# Substitutions at the Interface of a Minibinder for an *Actinomadura madurae* ATPase-Domain Protein

## The chemical problem of the site

The target was a histidine kinase-like ATPase domain-containing protein from *Actinomadura madurae*. The site considered here sets a mixed problem. Its helices offer a nonpolar surface built from Leu27, Val30, Ala53, Ala54, Val57 and Leu71, with Phe49 at one side, but charged residues are set among them: Arg31, Arg68 and Arg70 are positive, Glu34 and Glu61 negative. A binder must cover the greasy surface while placing suitable partners beside the charges.

Target sequence: MIETTATDPVPPAHDDARWVVAHEPTLGAVRAAEGLLRAALRGWGIRDFKVIAAAQVAASELAGSAVRDRLDTGRSDDLDITVRLVRKREKCYVRIEVSHTAPGWPDESDWSARFTGLDLTPATFGTRRSDDYEGMWAEIDTTPA

The starting design was a minibinder of 63 residues forming three helices, of which the first and third made most of the contacts. Phe6, Phe14, Ile17, Leu58 and Leu61 covered nonpolar parts of the target, while Glu9 paired with the target's Arg31 and Arg13 with its Glu34.

Starting design: SELEEFRKEQKKRFQEILDEFKKDPDAKPEMVEAMEKLFKEFDKDKDFTFKDFAKSFLKLLKS

Here is the predicted structure of the unmutated complex.
Amino acid sequence: MIETTATDPVPPAHDDARWVVAHEPTLGAVRAAEGLLRAALRGWGIRDFKVIAAAQVAASELAGSAVRDRLDTGRSDDLDITVRLVRKREKCYVRIEVSHTAPGWPDESDWSARFTGLDLTPATFGTRRSDDYEGMWAEIDTTPA
Amino acid sequence: SELEEFRKEQKKRFQEILDEFKKDPDAKPEMVEAMEKLFKEFDKDKDFTFKDFAKSFLKLLKS
């Protein structure tokens, strides 16, 4: 296990919880993303197995795609891994986002462009991109059926 | 290679998820069987991407 040795945020109050870690895009980042997610879900009292499993799959895919991008392109800038609750029209989602925020990242990066099209209930995936940010996210509906 | 090691780690993680699902009394045997078949395809076909696996796994969880 790669422990996040930076001072991780103290678990915040429910509904305001945002968990963030920075990590090199290695296998350790995948473990860090999964560990962060597990801690956040426990802190929020989310115990539905299907939600937990979908969220863990999503975290693994997001962080894993960044590891693959590093292996393909050499991009090694740290990843920011964020887990938070998002409320939309009386529904609550776990949102997982993996991103690079360093200025001047490579012109040839198409990491987030390659990730499109993954939209499967209970998980929805998407991207965010700007001049100094490239990220991919997943949202998992936590609403009971 | 590092990609192959990564692939093994991800499979191990998802196997742990399946094992937990098997403990759920509501787990349907046909869904367990479908997930096990998916894992075999992931092992067998190196061109079967982790993204493809994740999409299939999420679809099975939905049902």

No binding was measured for any of these proteins; structures and outcomes alike are computed predictions. Each mutant was compared with the baseline, the best design up to that point.

## Leu61 to Val

Under the substitution Leu61 to Val, predicted affinity for the target held steady, and the baseline was kept. Leu61, on the binder's third helix, had lain against the target's Ala53 and Ala54. Val61 kept Ala53 and exchanged Ala54 for Phe49 and Lys50. Both side chains are nonpolar, which probably explains why the shorter one served about as well.

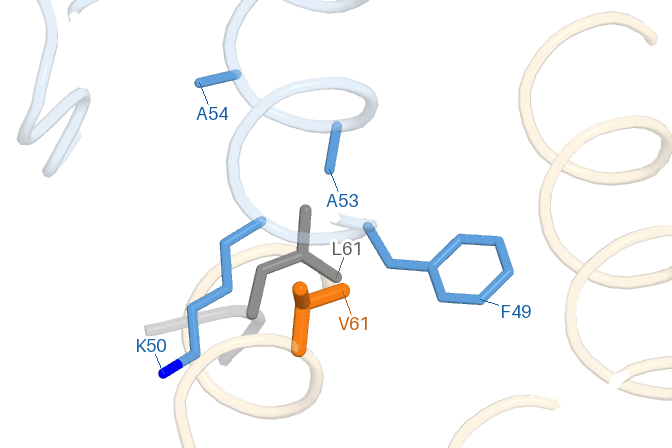
Close-up of Leu61 to Val, with the old side chain gray, the new one orange and the target's Phe49, Lys50, Ala53 and Ala54 blue. Dashes in these pictures mark polar contacts in a single prediction; the text counts only contacts that most of the models share.

## Glu9 to Met with Phe50 to Tyr

For this binder, Glu9 to Met combined with Phe50 to Tyr was predicted to hinder binding, so neither substitution was carried forward. In the baseline, Glu9 on the first helix formed a salt bridge with the target's Arg31, and Phe50 on the third covered Ser60 and Glu61. The mutant's placement was too uncertain for new contacts to be read. Methionine has no charge to offer Arg31, a likely cost, but the share owed to Tyr50 could not be separated.

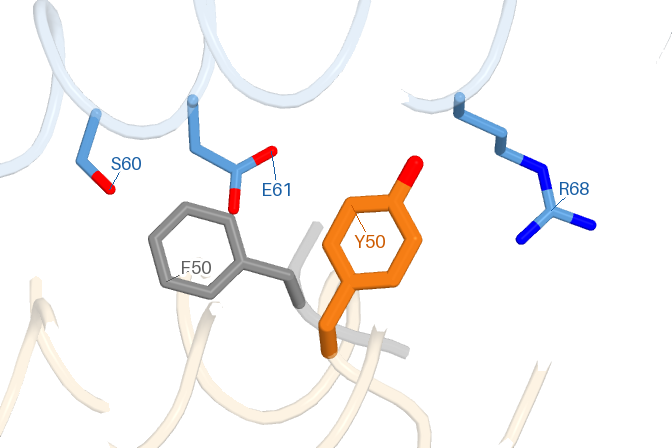
Close-up of Phe50 to Tyr, with the target's Ser60, Glu61 and Arg68.

## Ser63 to Ile

The Ser63 to Ile form of the binder was predicted to grip the target just as tightly, and the baseline did not change. Residue 63 ends the chain, and either side chain came only marginally near the target's Lys50. With so little contact at stake, a neutral result is unsurprising. Elsewhere, the binder's Arg13 no longer sat close to the like-charged Arg31 of the target, with no visible benefit.

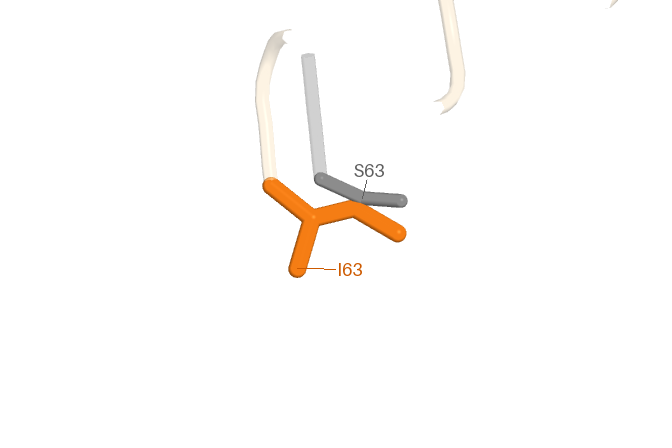
Close-up of Ser63 to Ile; no target residue is close enough to be drawn.

## Phe57 to Leu

The thing to know about Phe57 to Leu is that it was predicted to strengthen the interaction with the target, and Leu57 entered the baseline. Both side chains, on the third helix, rested on the target's Val57. The only other recorded change was that Arg13 moved out of the neighborhood of the target's Arg31. That shift had also accompanied the neutral Ile63 mutant, so the contacts do not really explain the gain.

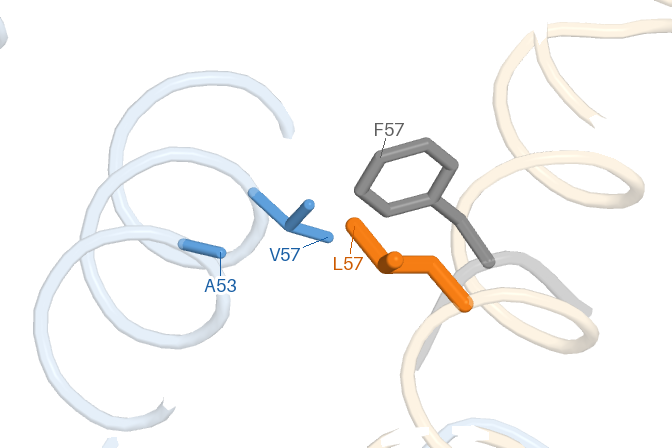
Close-up of Phe57 to Leu, with the target's Ala53 and Val57.

## Glu2 to Met with Glu9 to Trp

Under Glu2 to Met and Glu9 to Trp together, predicted affinity for the target went down sharply, and the baseline stood. Glu2, near the start of the first helix, had formed a salt bridge with the target's Arg70 and a side-chain hydrogen bond to the backbone of Leu27. Glu9 had paired with Arg31. No dependable arrangement was predicted for the mutant. Both replacements removed a negative charge that had faced an arginine, which plausibly contributed to the large loss, though the two effects remain entangled.

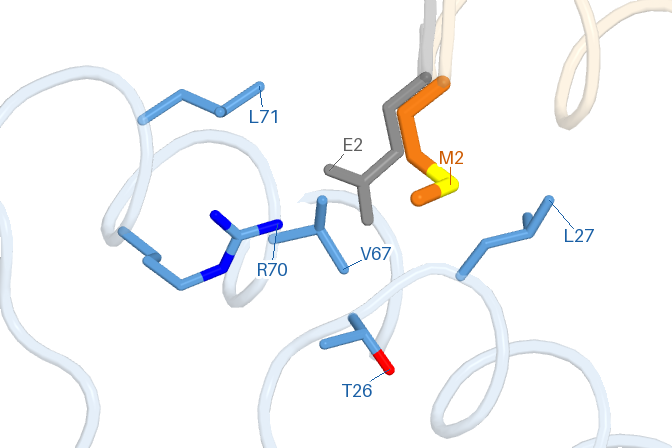
Close-up of Glu2 to Met, the variant laid onto the earlier design's pose, with the target's Thr26, Leu27, Val67, Arg70 and Leu71.

## Glu9 to Gln with Phe50 to Tyr

For this binder, Glu9 to Gln alongside Phe50 to Tyr was predicted to hinder binding, and the baseline was retained. Glu9 again supplied the salt bridge to the target's Arg31, while Phe50 now covered Val57, Ser60 and Glu61. The model gave no trustworthy position for either new side chain. Glutamine is polar but uncharged, so it could not restore the salt bridge; Tyr50 may also have contributed.

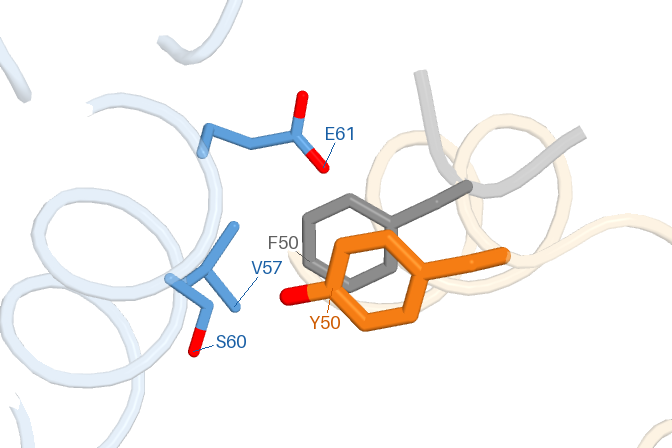
Close-up of Phe50 to Tyr, with the target's Val57, Ser60 and Glu61.

## Phe6 to Tyr with Lys12 to Glu

The form of the binder with Phe6 to Tyr and Lys12 to Glu was predicted to grip the target less tightly, and it was set aside. Phe6, on the first helix, had nestled against the target's Leu27, Val30 and Gly64, whereas Lys12 had no steady contact. The mutant's own contacts could not be assigned with confidence. Tyrosine's added hydroxyl may have suited these largely nonpolar surroundings poorly, but the pair does not prove it.

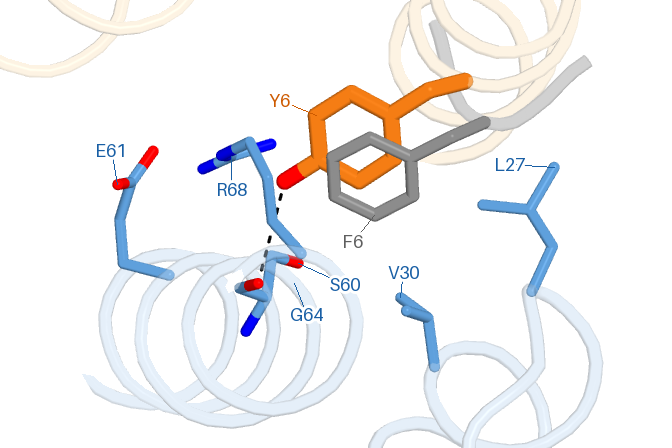
Close-up of Phe6 to Tyr, with the target's Leu27, Val30, Ser60, Glu61, Gly64 and Arg68.

## Phe6 to Tyr with Asp24 to His

The thing to know about Phe6 to Tyr joined to Asp24 to His is that the pair was predicted to weaken the interaction with the target; the baseline remained in place. Phe6 had the same nonpolar contacts as before, and Asp24, in a loop, had no steady one. Again the mutant's placement was unclear. The result is consistent with a cost for the hydroxyl at position 6, without isolating it from His24.

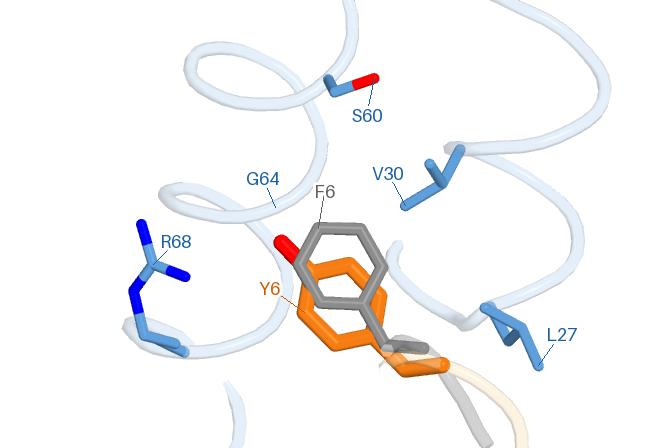
Close-up of Phe6 to Tyr, the variant laid onto the earlier design's pose, with the target's Leu27, Val30, Ser60, Gly64 and Arg68.

## Ala34 to Lys with Leu57 to Phe

Under Ala34 to Lys and Leu57 to Phe, predicted affinity for the target held steady, so Ala34 and Leu57 stayed in the baseline. Residue 34, on the second helix, had no steady target contact in either form. Phe57 touched the target's Ala53 as well as Val57, where Leu57 had reached only Val57. Either nonpolar side chain could apparently cover this spot, although Lys34 might have masked a small difference.

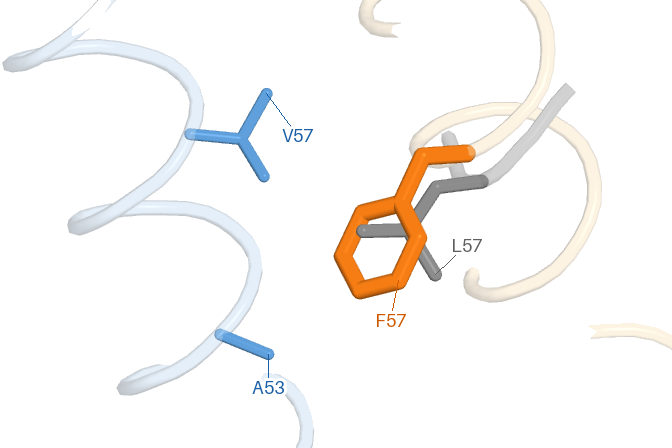
Close-up of Leu57 to Phe, with the target's Ala53 and Val57.

## Arg13 to Val

For this binder, Arg13 to Val was predicted to hinder binding, and Arg13 was kept. This residue, on the first helix, had formed a salt bridge with the target's Glu34 and lain against Gln56, despite sitting close to the like-charged Arg38. The mutant's pose was not reliable enough to show what replaced these contacts. Because this was a single substitution, the predicted loss belongs to position 13, and valine's inability to pair with Glu34 is the likely reason.

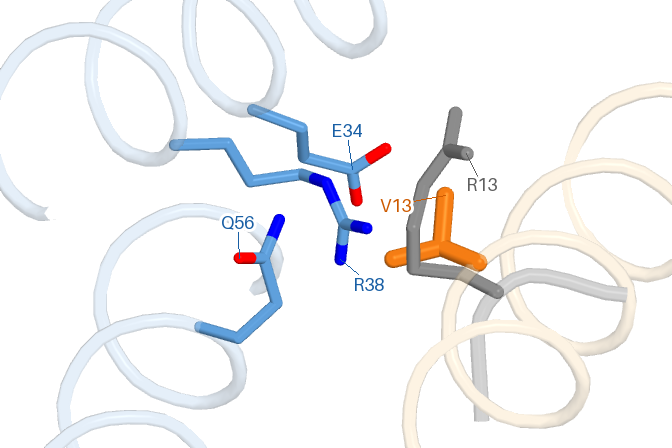
Close-up of Arg13 to Val, with the target's Glu34, Arg38 and Gln56.

## Arg13 to Phe with Met31 to Asp

The Arg13 to Phe, Met31 to Asp form of the binder was predicted to grip the target far less tightly, leaving the baseline untouched. Arg13 had its salt bridge with the target's Glu34, while Met31, on the second helix, only grazed Lys50. No firm contacts emerged for the mutant. Phenylalanine is large but uncharged, so it too would have left Glu34 unpaired; any effect of Asp31 could not be told apart.

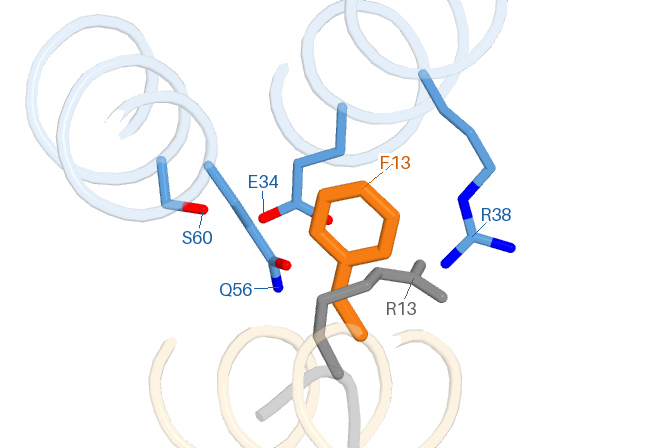
Close-up of Arg13 to Phe, with the target's Glu34, Arg38, Gln56 and Ser60.

## Glu9 to Gln with Leu61 to Met

The thing to know about Glu9 to Gln plus Leu61 to Met is that the pair was predicted to weaken the interaction with the target greatly, and the baseline was not altered. Glu9 had paired with the target's Arg31; Leu61 had covered Phe49, Lys50, Ala53 and Ala54. The predicted complex was too uncertain to reveal replacements. Loss of the charge at position 9 probably mattered, but how much Met61 added is unknown.

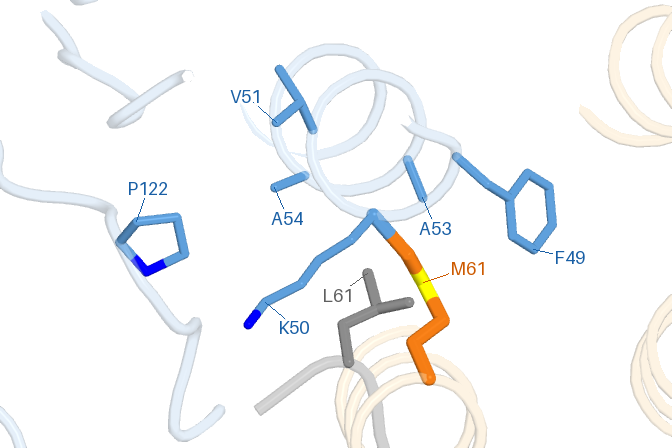
Close-up of Leu61 to Met, with the target's Phe49, Lys50, Val51, Ala53, Ala54 and Pro122.

## Asp24 to His with Phe50 to His

Under Asp24 to His and Phe50 to His, predicted affinity for the target went up by a large margin, and both histidines joined the baseline. Asp24 had made no steady contact; His24 lay against the target's Phe49. Phe50 had covered Val57, Ser60 and Glu61; His50 instead formed a hydrogen bond to Glu61. Elsewhere, Leu3 gained Arg68, and Phe6 gained Val67 and Leu71 while losing Val30. A polar ring beside Glu61 plausibly suited the site better than a purely nonpolar one, but the credit cannot be divided between the two.

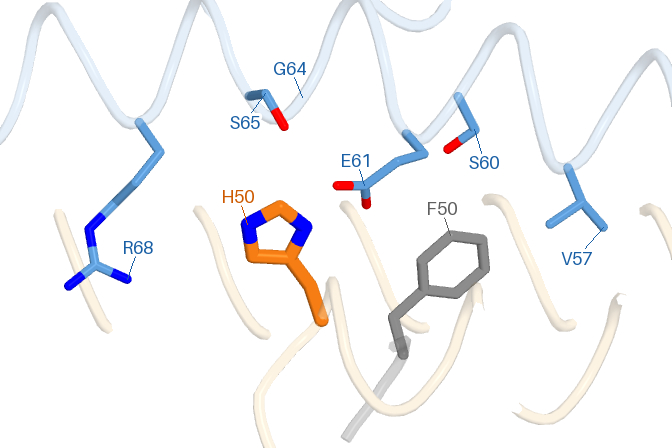
Close-up of Phe50 to His, with the target's Val57, Ser60, Glu61, Gly64, Ser65 and Arg68.

## Lys12 to Glu with Lys62 to Asn

For this binder, Lys12 to Glu together with Lys62 to Asn was predicted to help binding, and both became part of the baseline. Lys12 had sat near the target's like-charged Arg31; Glu12 had no steady contact but removed that clash of charges. On the third helix, Lys62 had touched Thr121, and Asn62 touched both Thr121 and Pro122. Relief of repulsion at Arg31 is a reasonable partial explanation, though neither substitution was tested alone.

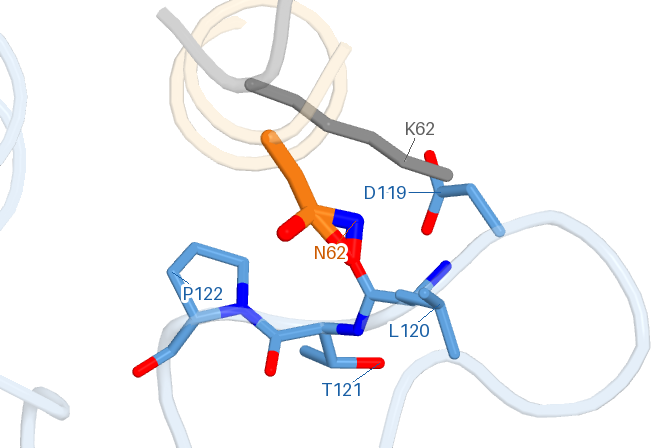
Close-up of Lys62 to Asn, with the target's Asp119, Leu120, Thr121 and Pro122.

## Arg13 to Val with Glu16 to Asp

The Arg13 to Val, Glu16 to Asp form of the binder was predicted to grip the target far less tightly, and the baseline kept Arg13 and Glu16. Arg13 had touched the target's Val30, Arg31 and Glu34 and formed a salt bridge with Glu34. Val13 retained only a nonpolar contact with Glu34. Residue 16 stayed near the like-charged Glu34 in both forms. A new salt bridge from Glu12 to Arg31 evidently did not compensate. The lost charge pairing at position 13 is the likeliest cause, with some doubt left by Asp16.

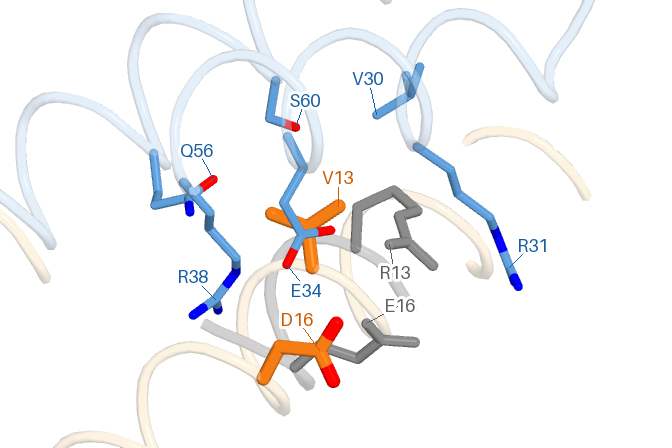
Close-up of Arg13 to Val and Glu16 to Asp, with the target's Val30, Arg31, Glu34, Arg38, Gln56 and Ser60.

## Glu9 to Val with Phe21 to Leu

The thing to know about Glu9 to Val with Phe21 to Leu is that the pair was predicted to weaken the interaction with the target severely, so the baseline was unchanged. Val9 kept the contact with the target's Leu27 but lost the salt bridge with Arg31. Leu21, also on the first helix, kept Phe49 and Ala53 but lost Lys50. Gln10 also lost its hydrogen bond to the backbone of Ser60. The missing charge at position 9 probably contributed, while the smaller, non-aromatic Leu21 may have added to the loss.

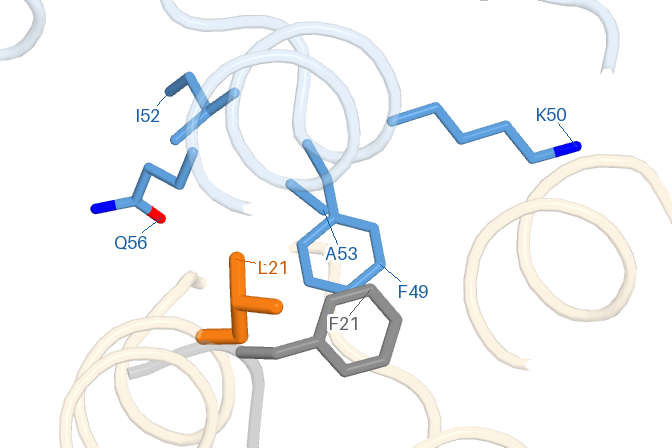
Close-up of Phe21 to Leu, with the target's Phe49, Lys50, Ile52, Ala53 and Gln56.

## The best design and what this target wants

The overall best design was the baseline carrying Glu12, His24, His50, Leu57 and Asn62. It was predicted to bind far better than the starting design.

Final design: SELEEFRKEQKERFQEILDEFKKHPDAKPEMVEAMEKLFKEFDKDKDFTHKDFAKSLLKLLNS

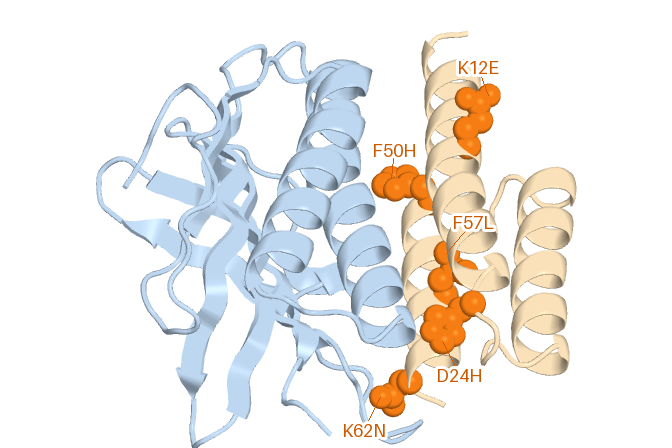
The whole final complex, target pale blue and binder pale orange, with the side chains that differ from the start shown as orange spheres.

The predictions favor a binder whose first helix matches the target's charges. Position 13 needs a positive side chain for the target's Glu34: valine alone was predicted to weaken binding, and both pairs that removed this arginine fared far worse. Position 9 favors glutamate opposite Arg31. Met, Trp, Gln and Val all accompanied losses there, though always with a second substitution. Near Arg31, a further positive charge such as Lys12 seems best avoided.

The nonpolar surface favors Phe6 against Leu27, Gly64, Val67 and Leu71; tyrosine there appeared only in weaker pairs. Phe21, beside Phe49 and Ala53, also looks worth keeping, on less certain evidence. Position 57 accepts Leu or Phe against Val57, and position 61 accepts Leu or Val near Ala53. Leu58, never varied, covers Ala54, Val57 and Phe125.

At position 50, histidine can hydrogen-bond to Glu61 and is favored over phenylalanine, provided His24 is present too; their separate effects are unknown. Tyrosine at position 50 came only with losses that also involved position 9. Asn62 near Thr121 and Pro122 is favored together with Glu12. Position 63, at the edge, tolerates change. Above all, the predictions advise against trading a paired charge for a neutral side chain, even one that can still make nonpolar contact.